# Redesigning a nanobody against a Eubacteriales phosphotransferase system protein

The target is a phosphotransferase system protein from Eubacteriales: MKKEIIKVELKNGLEATPAAMLVQVASTYDSKIYLQSEDGTVKVNAKSIMGMMSMGLLAGENVVVTAEGNDENAAVEGIAQYLSGKDPVK

The starting nanobody, numbered sequentially along its chain: EVQLQESGGGLVQAGGSLRLSCAASGSIFRILIMGWYRQAPGKQREVVAVITSGGETFYVDSVKGRFTISRDNAKNTVYLQMNSLKPEDTAVYYCNVIASRGRRFIEWGKGTLVTVSS

Every structure here, and every rise or fall in affinity, is a computed estimate rather than a measurement.

## CDR3 and the target's Q24 helix

The first design changes the binder by N96Y/R103N/R104E, and predicted affinity is much lower than for the starting sequence, our reference. In the reference's CDR3, N96 hydrogen-bonds to target Q24, R103 forms a salt bridge with D30, and R104 lies against S27 and K47, bonding to the K47 backbone. The variant cannot be placed reliably, so which change matters is unknown.

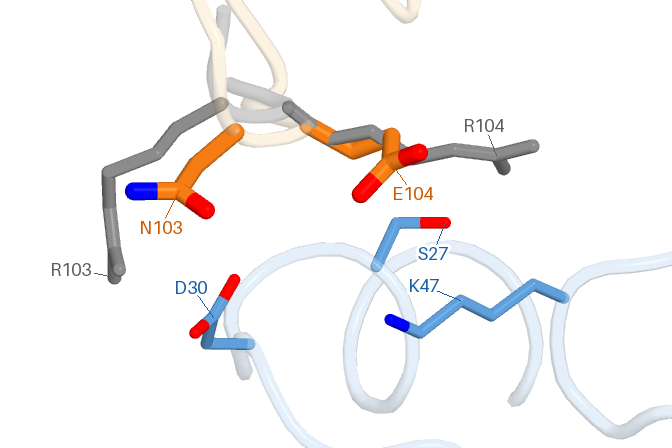
R104E and R103N, overlaid on the reference pose near target S27, D30 and K47, with old side chains gray, new ones orange and target residues blue. The close-ups each come from a single predicted structure, whose polar contacts are dashed; a bond that most other predictions lack is treated as absent in the text.

With N96Q/I106R, predicted affinity is also much lower. Binder N96 and I106 both meet target Q24, and I106 also touches T28. Both replacements are longer, and arginine adds a charge, but the model settles on no binding position that would show how they fit.

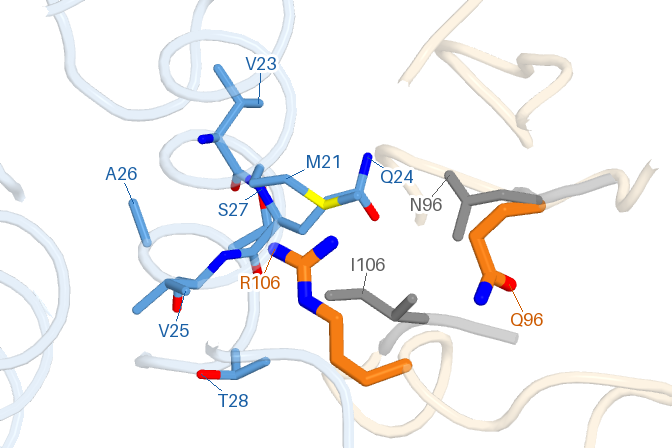
I106R and N96Q, overlaid on the reference pose near target M21, Q24 and T28.

## CDR1, CDR2 and the patch around I49

M34L/T57A/F58A gives much lower predicted affinity and an uncertain pose. Binder M34 has no lasting target contact and T57 only grazes M50, whereas F58 rests on A16 and M53. Losing that ring from a nonpolar patch is a plausible cause, though it is not tested alone.

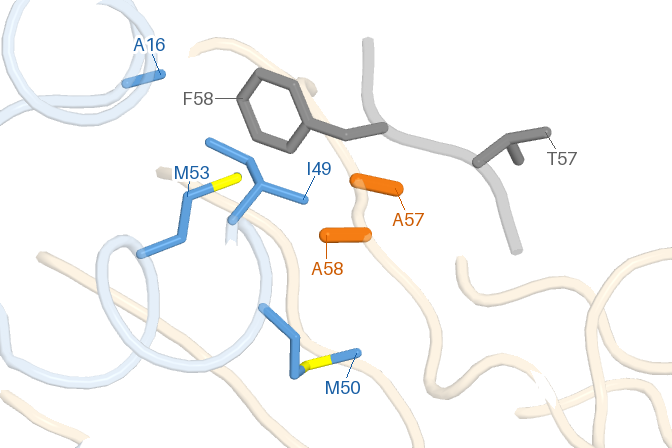
F58A and T57A beside target A16, I49, M50 and M53.

For I33M/V50K/R103W, the affinity prediction is far below the reference. Binder I33 and V50 both sit against target I49, a hydrocarbon side chain with nothing to offer lysine's charge. Tryptophan also cannot reproduce R103's pairing with D30. With the variant's placement unresolved, these remain possible explanations.

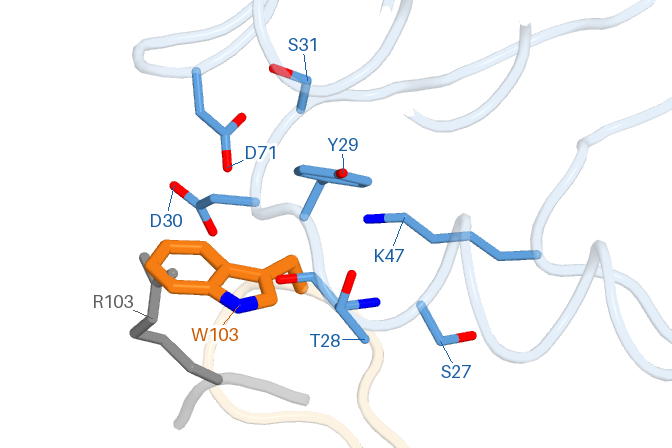
R103W, overlaid on the reference pose near target S27, D30 and K47.

I33Y/R103K comes out lower in predicted affinity. Lysine preserves the positive charge that faced target D30, while tyrosine brings a broad ring to where isoleucine met I49. Keeping the charge is not enough for this pair, which yields no trustworthy complex.

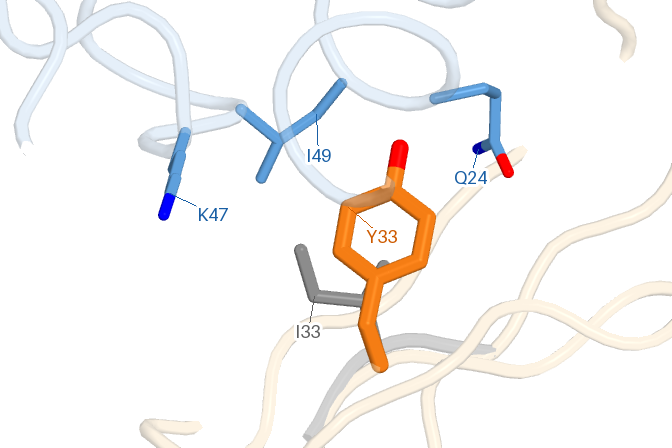
I33Y, overlaid on the reference pose near target Q24, K47 and I49.

Predicted affinity is lower for F58V/I106Y too. Valine is nonpolar but may be too short to cover target A16 and M53 as F58 does. Tyrosine adds bulk where I106 meets Q24 and T28. The new contacts cannot be established.

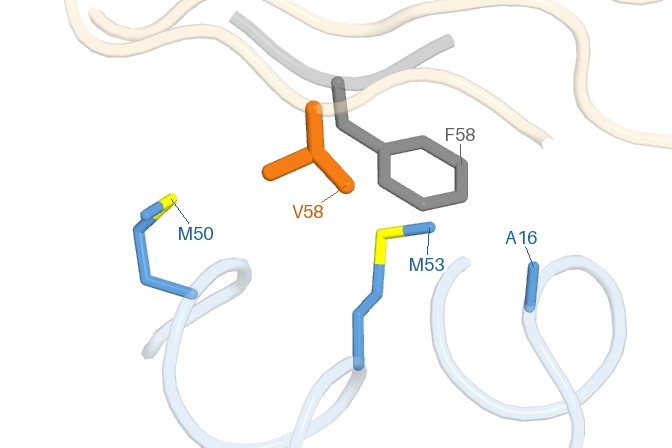
F58V beside target A16, M50 and M53.

## The loops around S27 and D30

I33D/R103G/I106S leaves predicted affinity much lower. Aspartate puts a charge where binder I33 touched the nonpolar I49, glycine removes the side chain facing D30, and serine shortens the one against Q24 and T28. The pose is too doubtful to separate these effects.

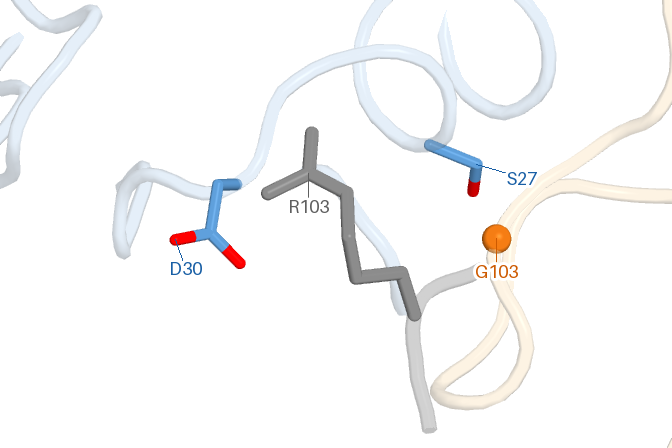
R103G, overlaid on the reference pose near target S27 and D30.

The design T57A/F58A/R103F has much lower predicted affinity, again without a dependable pose. It repeats the trimming of CDR2 over target A16, M50 and M53, and swaps the arginine at D30 for a ring. Both designs carrying T57A/F58A fare badly, which casts suspicion on that pair.

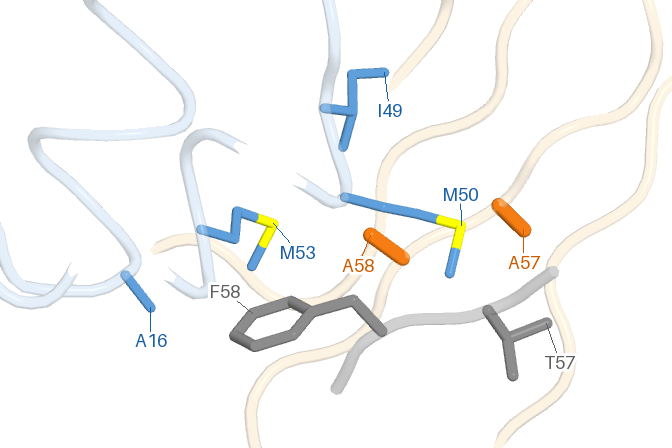
F58A and T57A near target A16, I49, M50 and M53.

With T52S/I98Y/R103G, computed affinity is far lower. Binder T52 only brushes I49 and M50, and R103 pairs with D30. I98 sits against Q24 and S27 on the target helix, where a tyrosine ring may be hard to accommodate, although no clear pose confirms this.

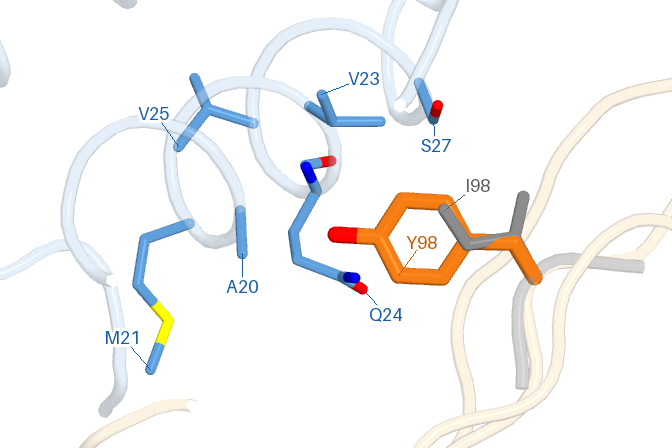
I98Y, overlaid on the reference pose near target V23, Q24 and S27.

I98L/R103G/R104Y has higher predicted affinity and becomes the reference. Binder L98 keeps isoleucine's contacts with Q24 and S27, using the same volume in a different shape. G103 gives up the D30 salt bridge, and Y104 leaves S27 and K47 to lie on T28. In the framework, Y37 gains contact with T17 but loses its hydrogen bond to Q24.

The salt bridge is thus dispensable in this combination. Exposed charge pairs often contribute little because water competes for them, and glycine may help the loop rearrange. Still, the contacts do not clearly explain the gain, and no single change can claim it.

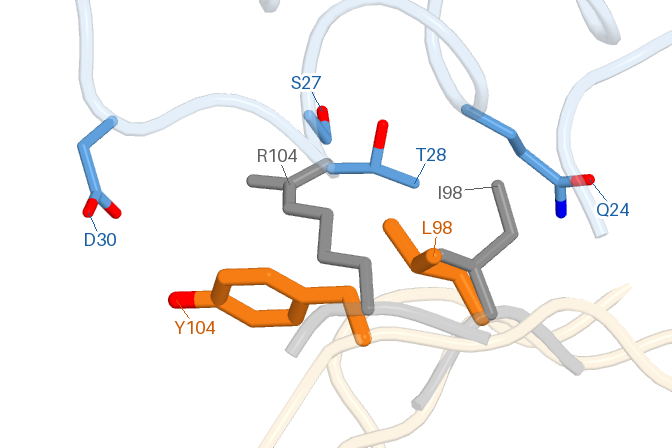
I98L and R104Y, with the old binder overlaid on the new pose, near target Q24, S27, T28 and D30.

## The center and edges of the interface

Against this reference, I33W/T52S/V97Y is much lower in predicted affinity. All three binder positions make only glancing contact: I33 with V23, Q24 and S27, T52 with I49, and V97 with Q24. Light contact need not mean room for large rings, which may crowd the interface or disturb the nanobody itself. The binding geometry is unresolved.

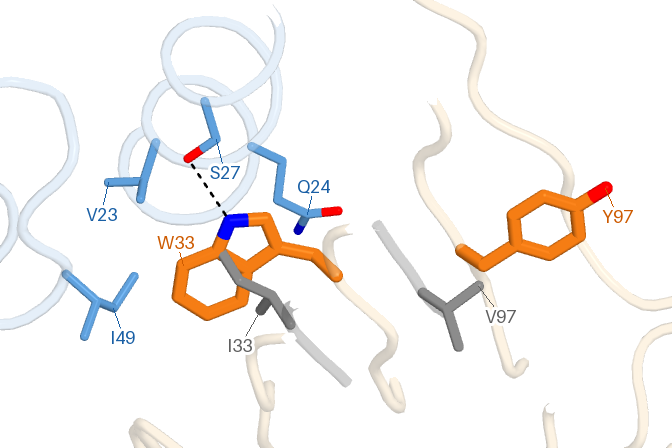
I33W and V97Y near target V23, Q24, S27 and I49.

E56T/T57V/N96E also shows much lower predicted affinity, with no credible placement. Binder E56 lies along I49 and M50, and threonine shortens its reach, while T57 is peripheral. At 96, glutamate replaces the neutral amide bonded to Q24 with a charge that cannot donate a hydrogen bond and may be costly to bury.

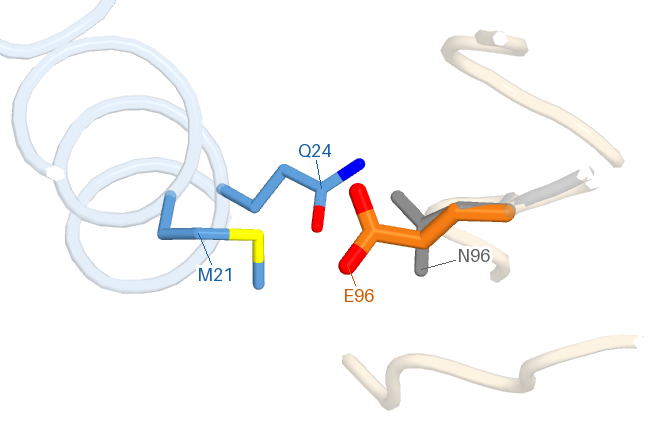
N96E, overlaid on the reference pose near target M21 and Q24.

For F58N/V97F, predicted affinity is far lower. F58 now covers target A16, M50 and M53, a greasy surface that seems ill suited to small, polar asparagine. Phenylalanine at 97 enlarges a residue that scarcely reached Q24. The model cannot position this variant with any certainty.

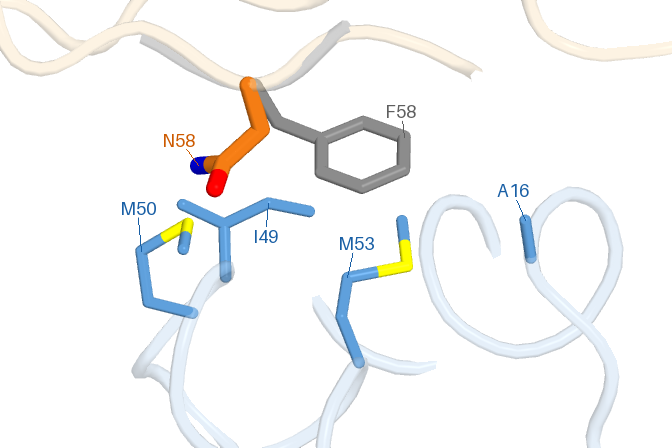
F58N, overlaid on the reference pose near target A16, M50 and M53.

Y104F/I106T brings lower predicted affinity. Binder F104 still rests on T28, so that contact survives without the hydroxyl. The smaller T106 only skims Q24, which isoleucine met more fully, and Y37 loses touch with T17. Looser packing along the helix is a reasonable inference, though the hydroxyl could matter too.

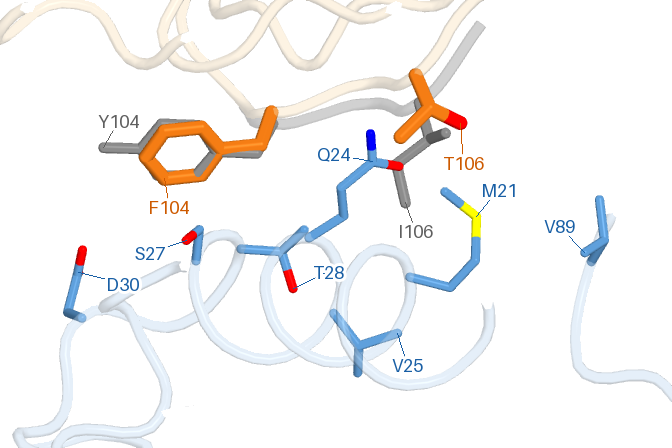
Y104F and I106T near target Q24, S27 and T28.

I33S/F58L/N96I is predicted to have much lower affinity. Serine shrinks a residue lightly touching V23, Q24 and S27, and leucine replaces the flat ring over A16, M50 and M53. Isoleucine's side chain cannot make N96's hydrogen bond to Q24. Without a firm pose, any of these could contribute.

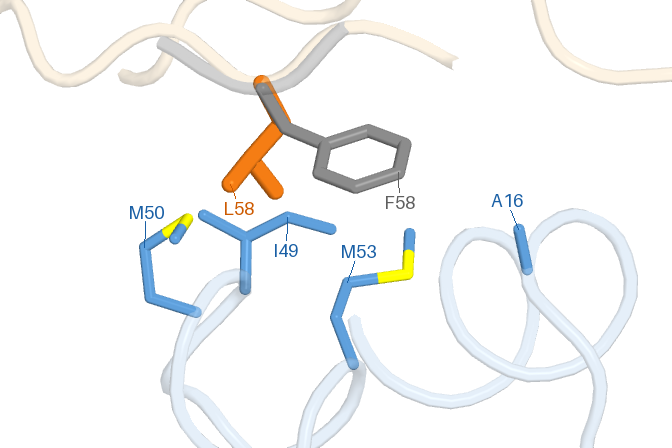
F58L, overlaid on the reference pose near target A16, M50 and M53.

## Around the target's M21, Q24 and D87

N96Q/I106R, applied to the current reference, gives much higher predicted affinity, and this design takes over as the reference. Binder Q96 keeps the hydrogen bond to Q24. Where I106 simply touched Q24, R106 lies along M21, Q24 and V89, hydrogen-bonds to Q24 and the M21 backbone, and forms a salt bridge with D87. Arginine seems well matched here, with a long stem for packing and a charged tip that donates hydrogen bonds.

Elsewhere on the binder, I33 settles against Q24 and E56 gains hydrogen bonds to S48 and the I49 backbone, while V47 loses contact with A20. The same pair did badly in the starting sequence, so its benefit depends on I98L/R103G/R104Y, perhaps through a shift in how CDR3 sits.

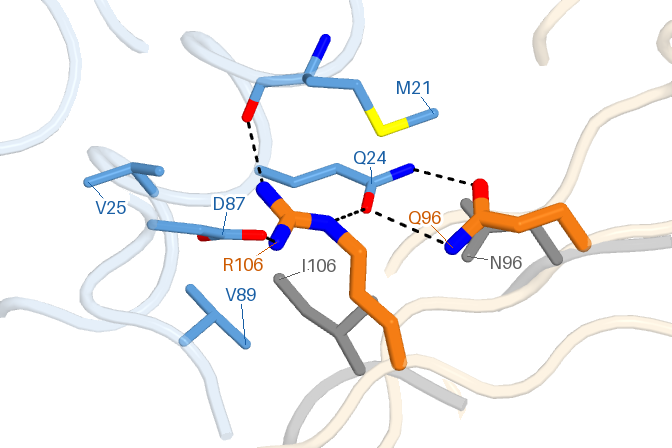
I106R and N96Q near target M21, Q24, D87 and V89.

With F58V/L98R, predicted affinity is much lower and the pose becomes unreliable. In the reference, F58 covers target I49, M50 and M53, and L98 fits against Q24 and T28. Valine probably covers less of its patch, and arginine brings length and charge to a site that accepts compact hydrocarbons.

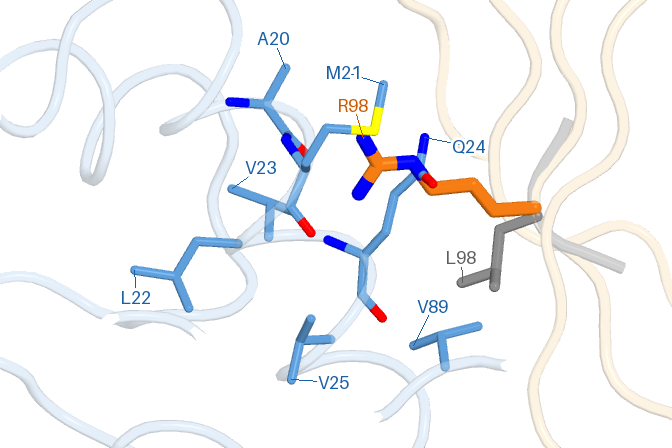
L98R, overlaid on the reference pose near target M21, Q24 and V25.

I33T/T57W/R106K ends up lower in predicted affinity. Binder T33 still touches Q24, and W57 remains at the fringe of I49 and M50. K106 keeps the D87 salt bridge and contact with Q24 and V89, but loses arginine's hydrogen bonds and its packing on M21. T52 gains contact with I49, while E56 loses a bond to the M50 backbone. This suggests that arginine offers more than charge, although the change is not isolated.

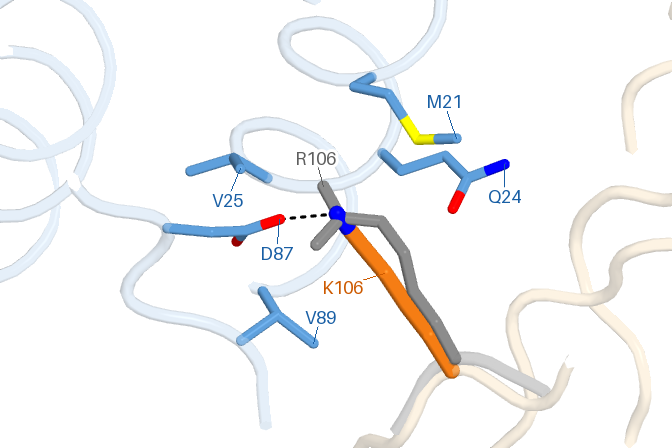
R106K near target M21, Q24, D87 and V89.

## What this target wants

The best design carries N96Q/I98L/R103G/R104Y/I106R, with much higher predicted affinity than the start and a confidently modelled interface: EVQLQESGGGLVQAGGSLRLSCAASGSIFRILIMGWYRQAPGKQREVVAVITSGGETFYVDSVKGRFTISRDNAKNTVYLQMNSLKPEDTAVYYCQVLASRGGYFREWGKGTLVTVSS

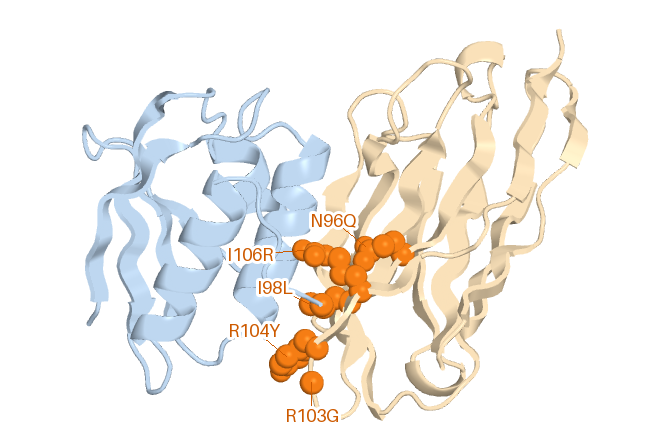
The final complex, with the target pale blue, the binder pale orange and side chains that differ from the start shown as orange spheres.

The predictions favor a binder that surrounds the target's Q24: a neutral amide at 96 for hydrogen bonding, a compact nonpolar residue at 98, and I33 alongside. They favor arginine at 106, reaching M21, Q24, D87 and V89, provided it comes with L98, G103 and Y104, whose ring lies on T28. The starting salt bridge to D30 can be given up.

On the target's I49, M50 and M53 patch, they favor keeping the binder's aromatic F58 and nonpolar V50, with E56 bonding to S48 and the nearby backbone. Framework residues Y37, V47 and W108, never varied, cover target A16, T17 and M21.

The predictions argue against smaller residues at 58, large rings at 33, 97 or 98, charge at 50, 96 or 98, and shortening 106. Every design changed several positions at once, so these warnings are inferences from combinations, and a change that fails in one background may still help in another.